The starting design is a 66-residue minibinder whose two helices lie against a helical face of its target, an RNA polymerase sigma-70 domain-containing protein from Bacillaceae.

Target sequence: MQSLNYEDQALWARWKEWKDPAAGDDLMRRYMPLVTYHVGRISIGLPKSVHKEDLISLGMLGLYDALEKFDPGRDLKFDTYASFRIRGAIIDGLRKEDWLPRTSREKKKK

Starting binder sequence: MSDRDRDDDFDAIFARLFRIIMALKELADSGDPGAAKRVRRLRREFRRVLREFIRLLRESEERERR

The two are predicted to dock like this:
């Protein structure tokens, strides 16, 4: 469990109230392990032609979107919220960017 | 290389990654049909900068491992 220490609350206040770019940067860095975790899990089921760097880009977009939309005043853990946003962003980006194989039949062939 | 120098390099590379992510988000939110070329350029730059970030992470892991 990520405890809400005093420094976390201060970072969130700077980001949500002031849109402080340094606070945003610190929050992104703090939660990057969440991005790499979900990228690793999702990459197992993808063709080798999908670069892990592109998945990380999509995951970071999802994390950033989560930072913009998360309400730290609610009784909801950011890790849980961000995980849904990260996974969703990766999956949506793969579909939108046509990063999946052109034919799904090739993907099913093992 | 001191811990502070390594932290400064890590911070600088990550700040650049974050700036690229913000630019990509802004282009996506804009819906500008002319943005495709800029998006491709930013994605290429993201890959380059991310490889440097991973290199620093690997160097840090090697020190911890032994």

From the first helix, Phe14, Phe18, Ile21 and Met22 cover a largely nonpolar patch formed by the target's Met28, Met32, Met60, Leu61 and Tyr64. The second helix adds Phe46 and Leu50 near the target's Ile56. Salt bridges line the edges, including binder Asp11 to target Arg29 and binder Lys25 to target Asp65 and Glu68. All structures and binding outcomes here are computed, not measured.

The first candidate has glutamine in place of the binder's Met22 and phenylalanine in place of Lys25. With these applied, predicted binding is reduced. Gln22 still meets the target's Tyr64, and Phe25 lies against Leu61, Tyr64 and Asp65, but the lysine's salt bridges are gone and the binder shifts. Lost charge pairing could be the cost, though the two substitutions can't be separated here.

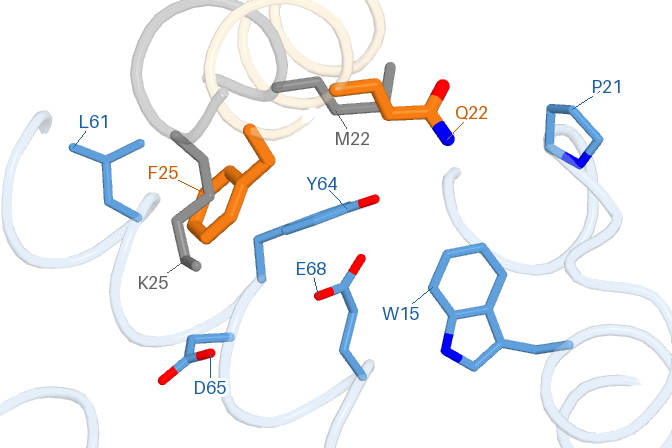
Phenylalanine for Lys25 and glutamine for Met22 near target Leu61, Tyr64, Asp65 and Glu68, with old side chains gray, new ones orange and target residues blue. Here and below, any dashes link polar atoms that lie close in one sampled model; the text counts only contacts that most of the models share.

What serine in place of Leu24 and histidine in place of Leu50 do, basically, is cut predicted binding sharply. The binder can no longer be placed reliably. Leu24 only grazes the target's Leu61, while Leu50 rests on Ile56 and Glu53. Both replacements are more polar, which may weaken the interface or the binder's own fold.

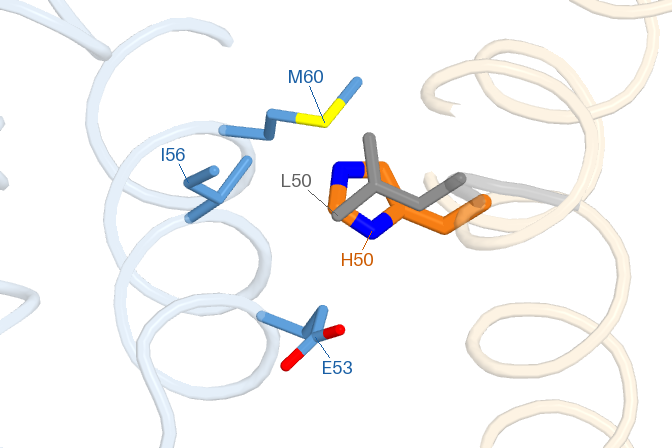
Histidine for Leu50, beside target Glu53, Ile56 and Met60.

Relative to the starting design, tyrosine in place of Asp11, aspartate in place of Met22 and glutamate in place of Leu24 make the modelled interaction much weaker. No dependable arrangement emerges. Tyrosine cannot keep the salt bridge to the target's Arg29, and the new acids put charge near its Tyr64 and Leu61, where nonpolar side chains sit in the starting design.

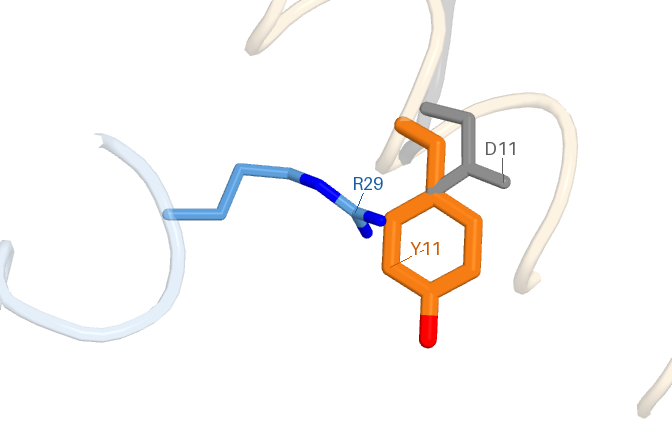
Tyrosine for Asp11 near target Arg29, with the candidate laid onto the earlier design's pose.

With tyrosine in place of Phe14, valine in place of Arg43 and lysine in place of Arg47, expected binding is greatly reduced. The binder's position becomes uncertain. Phe14 sits among the target's Met28, Met32 and Met60, where an added hydroxyl may find no partner. Valine also gives up Arg43's salt bridge to target Glu97, whereas lysine keeps the charge that Arg47 offers Asp54.

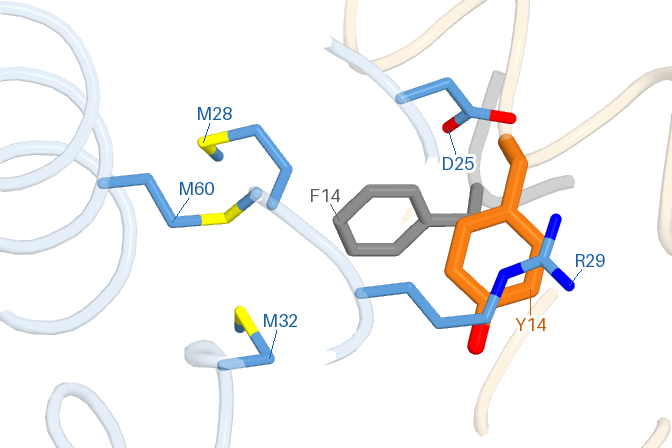
Tyrosine for Phe14, with target Asp25, Met28, Arg29, Met32 and Met60.

Glutamine in place of Leu17 and arginine in place of Lys25 lower predicted binding steeply. The complex is too uncertain to read new contacts from. Arginine could in principle still pair with the target's Asp65 and Glu68, and Leu17 only brushes Met60, so the old contacts don't explain a loss this large.

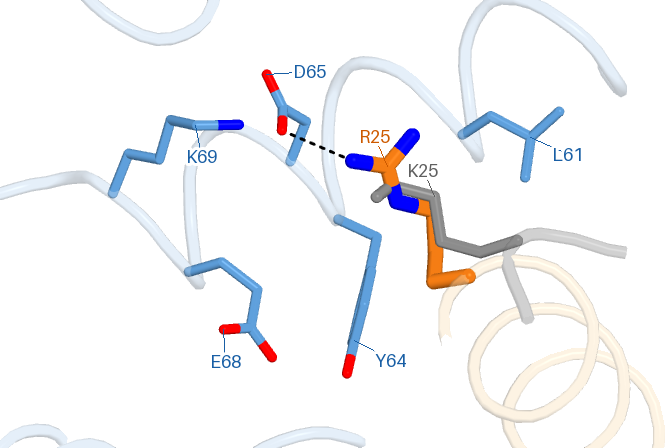
Arginine for Lys25, near target Leu61, Tyr64, Asp65 and Glu68.

Compared with the starting design, threonine in place of Ala15, isoleucine in place of Leu24 and phenylalanine in place of Lys25 make the predicted interaction stronger. Where alanine hardly reaches the target's Asp25, threonine's hydroxyl allows hydrogen bonds to both Asp25 and Arg29. Ile24 stays at the fringe of Leu61, and Phe25 again covers Leu61, Tyr64 and Asp65 without the salt bridges.

The binder shifts, bringing its Phe18 against the target's Trp15 and Pro21 and its Met22 against Trp15, while its Arg43 leaves Trp99. Phe25 also appears in the first candidate, so its effect may depend on its neighbors, and no single substitution can take the credit. All three carry forward in the best design so far.

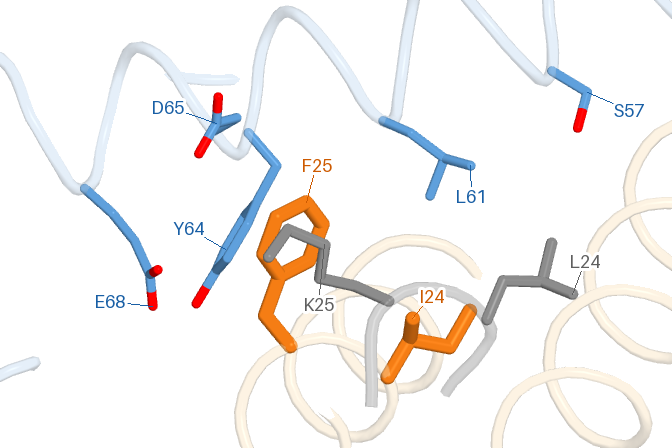
Phenylalanine for Lys25 and isoleucine for Leu24, by target Ser57, Leu61, Tyr64, Asp65 and Glu68.

With tyrosine in place of Phe18 and isoleucine in place of Leu50, computed binding drops heavily. The binder finds no clear seat. Phe18 fits among the target's Trp15, Pro21, Gly24, Asp25, Met28 and Tyr64, perhaps too closely to admit a hydroxyl. Leu50 now lies on Ile56, Ser57 and Met60, and isoleucine, which branches nearer the backbone, may fit there differently.

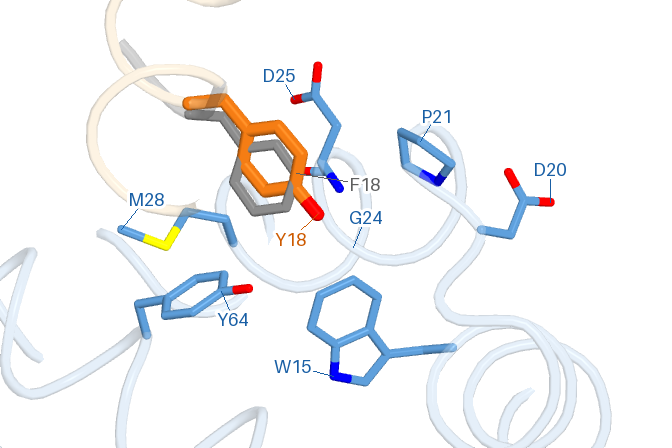
Tyrosine for Phe18 among target Trp15, Pro21, Gly24, Met28 and Tyr64, with the candidate laid onto the earlier design's pose.

What tyrosine in place of Phe14 and histidine in place of both Phe18 and Ile21 do is take away much of the predicted binding. No trustworthy placement remains. The original side chains form a continuous oily strip running from the target's Met32 and Met28 to Leu61 and Tyr64. Each replacement brings polar atoms that are probably costly to bury there.

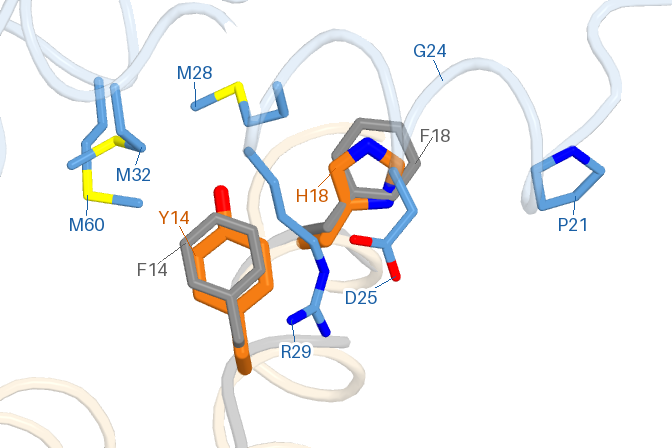
Tyrosine for Phe14 and histidine for Phe18 near target Met28, Met32 and Met60, overlaid on the earlier design's pose.

Relative to the best design so far, glutamate in place of Arg43, tryptophan in place of Phe46 and serine in place of Leu50 make the modelled interaction weaker. Glu43 reaches the target's Leu100, where arginine only skims Leu58 and Leu61. The larger Trp46 keeps Ser57 and finds Leu61, Trp99 and Leu100, but leaves Met60. Little Ser50 lets go of Ile56 and Met60, and the binder's Ile21 loses Met60 too. New contacts off to the side apparently don't make up for uncovering the middle of the patch.

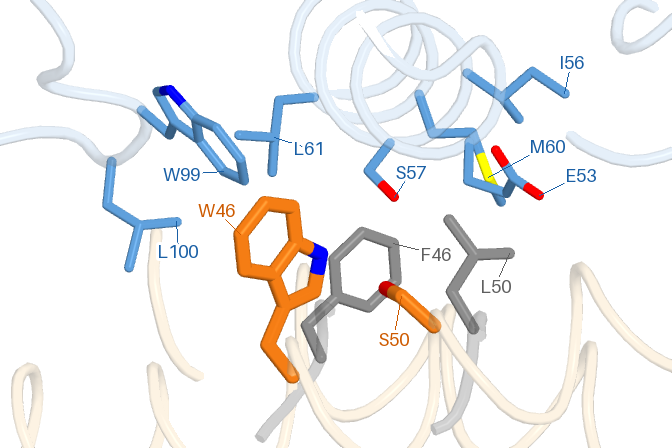
Tryptophan for Phe46 and serine for Leu50, with target Ile56, Ser57, Met60, Leu61, Trp99 and Leu100.

With tyrosine in place of both Phe18 and Phe25, expected binding is much reduced. Tyr18 keeps the target's Gly24, Asp25, Met28 and Tyr64 but loses Trp15 and Pro21. Tyr25 gains a hydrogen bond to Asp65 and touches Glu68, while slipping off Leu61. The binder's Met22 also parts from Trp15. The hydroxyls seem to cost more in nonpolar contact than the hydrogen bond returns.

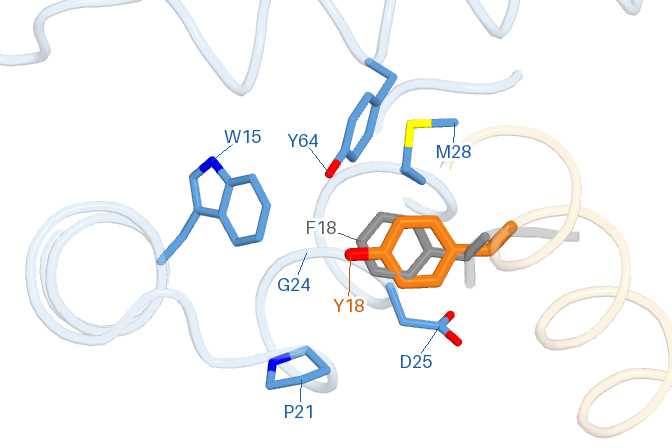
Tyrosine for Phe18, with target Trp15, Pro21, Gly24, Asp25, Met28 and Tyr64.

Glutamine in place of Phe18 and leucine in place of Phe25 bring a large fall in predicted binding. How the binder would sit is unresolved. Both phenylalanines touch the target's Tyr64, and neither replacement offers a broad, flat ring. Glutamine also puts a polar amide where Phe18 meets Trp15 and Met28.

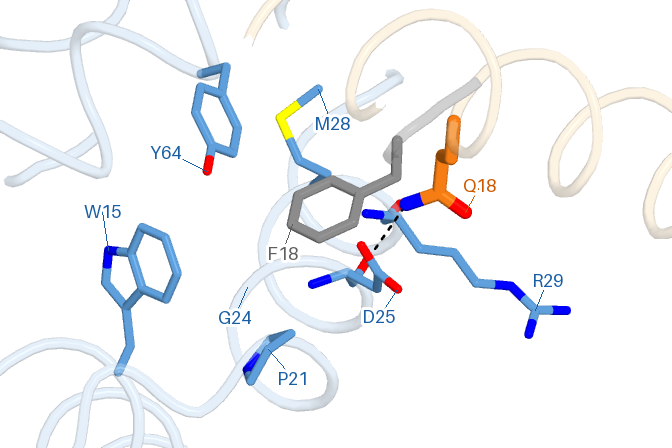
Glutamine for Phe18, near target Trp15, Pro21, Met28 and Tyr64.

Against the best design so far, methionine in place of Arg19 and isoleucine in place of Phe25 make the computed interaction far weaker. The docking is again unreliable. Arg19 leans on the target's Pro21, and Phe25 spans Leu61, Tyr64 and Asp65. Both the leucine and isoleucine candidates fare poorly, suggesting that greasiness alone is not enough at binder position 25, though each carries another change.

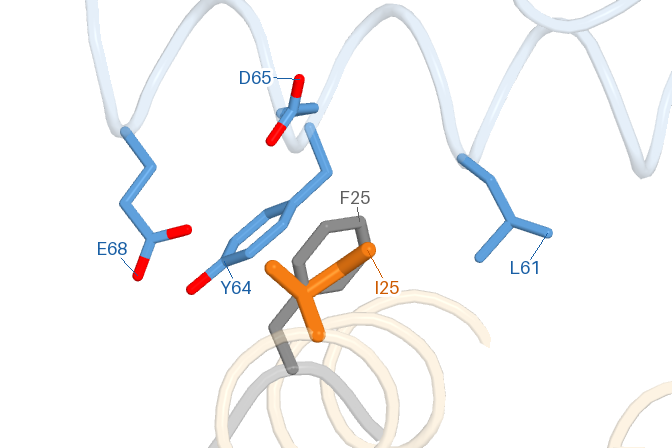
Isoleucine for Phe25, beside target Leu61, Tyr64, Asp65 and Glu68.

With isoleucine in place of Thr15 and valine in place of both Ile21 and Ile24, predicted binding is severely reduced. No convincing complex forms. Isoleucine lacks the hydroxyl that Thr15 offers the target's Asp25 and Arg29. Valine is a carbon shorter than Ile21 and may leave a gap over Met60, Leu61 and Tyr64, while position 24 has little contact to lose.

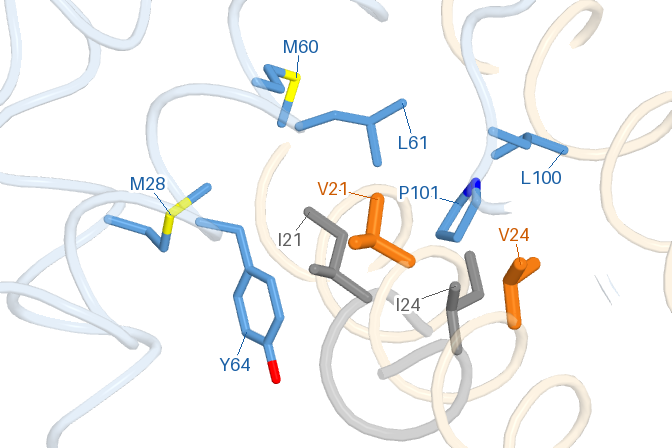
Valine for Ile21 and Ile24, near target Met60, Leu61 and Tyr64.

What methionine in place of Leu17 and arginine in place of the binder's Glu64 do, basically, is boost predicted binding. Leu17 has no consistent contact in the best design so far, but the longer, flexible methionine settles on the target's Met60. The binder's Phe46 also picks up Leu61. Neither glutamate nor arginine at binder position 64 makes lasting contact. Fuller coverage of the nonpolar patch is a plausible explanation, although arginine could help indirectly by offsetting the target's acidic surface. Both substitutions carry forward.

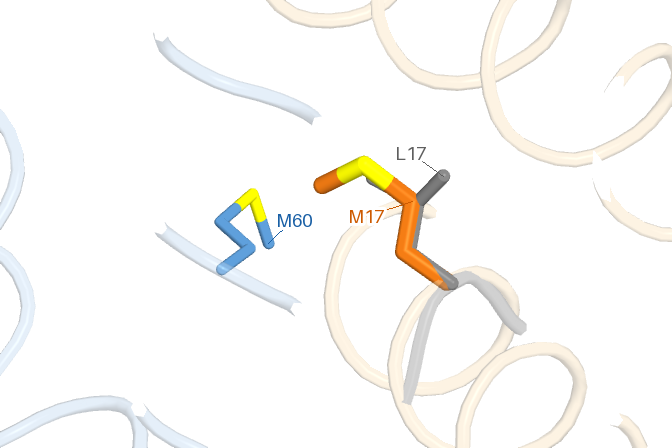
Methionine for Leu17, next to target Met60.

Relative to this updated design, glutamine in place of Met22 and lysine in place of Arg43 make the modelled interaction neither clearly stronger nor weaker. Gln22 keeps the target's Tyr64 but drops the methionine's contact with Pro21. Lys43, like the arginine, only grazes Leu61. These edge positions seem to tolerate side chains of similar length, and neither substitution is kept.

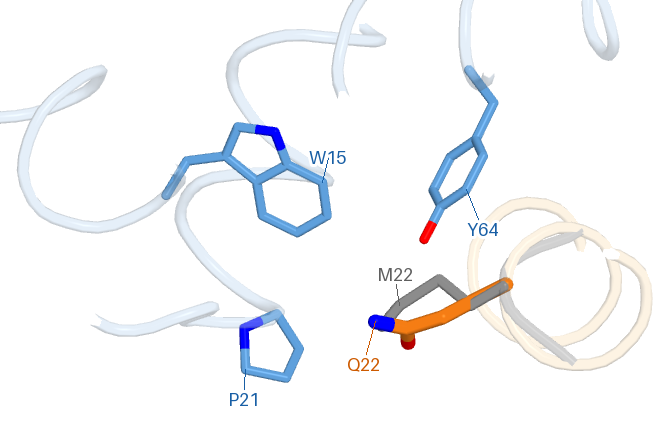
Glutamine for Met22, with target Trp15, Pro21 and Tyr64.

With tyrosine in place of Phe25 and serine in place of Arg43, expected binding is sharply reduced. Tyr25 again trades the target's Leu61 for a hydrogen bond to Asp65 and contact with Glu68, and Ser43 loses the arginine's faint touch on the target. Elsewhere, the binder's Phe14 leaves Met60 and its Phe46 leaves Leu61. The recurring pattern suggests that the hydroxyl draws the ring toward the acidic rim and loosens the nonpolar contacts.

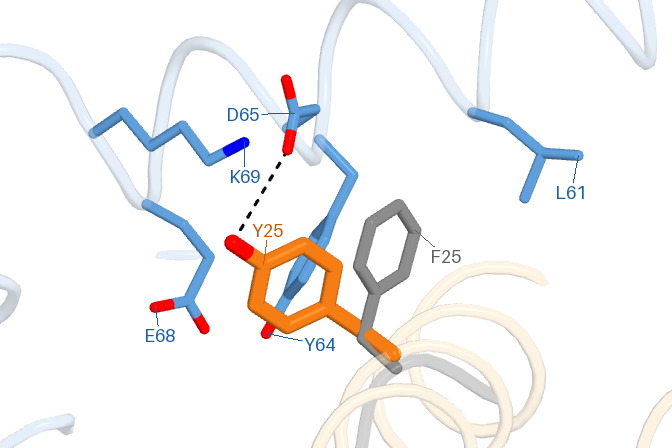
Tyrosine for Phe25, with target Leu61, Tyr64, Asp65 and Glu68.

The best design overall is the candidate that introduces Met17 and Arg64, on top of Thr15, Ile24 and Phe25. It is predicted to bind far better than the starting design, with a confidently modelled interface.

Final binder sequence: MSDRDRDDDFDAIFTRMFRIIMAIFELADSGDPGAAKRVRRLRREFRRVLREFIRLLRESEERRRR

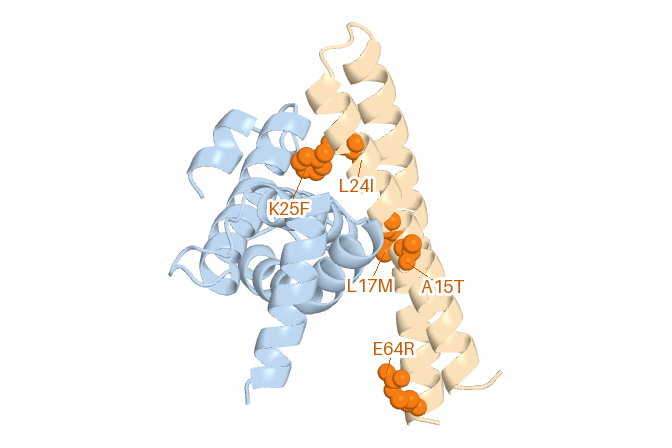
The final complex, with the target pale blue, the binder pale orange and the side chains that differ from the start as orange spheres.

For this target, the predictions favor an unbroken nonpolar face with polar partners at its rim, bearing in mind that every candidate changes several residues together. On the binder's first helix, that means phenylalanine at 14 against the target's methionines, at 18 between Trp15, Met28 and Tyr64, and at 25 over Leu61 and Tyr64. Met17 and Ile21 cover the target's Met60, joined by Phe46 and Leu50 from the second helix. At the rim, the binder's Asp11 pairs with target Arg29, and its Thr15 hydrogen-bonds to Asp25 and Arg29. Binder positions 22 and 43 look more forgiving, accepting glutamine and lysine together.

The predictions argue against tyrosine at binder positions 14, 18 and 25, against smaller or more polar side chains at 18, 21 and 50, and against swapping the ring at 25 for an aliphatic chain. Above all, they disfavor gaining a peripheral contact or hydrogen bond at the price of uncovering the target's Met60 and Leu61.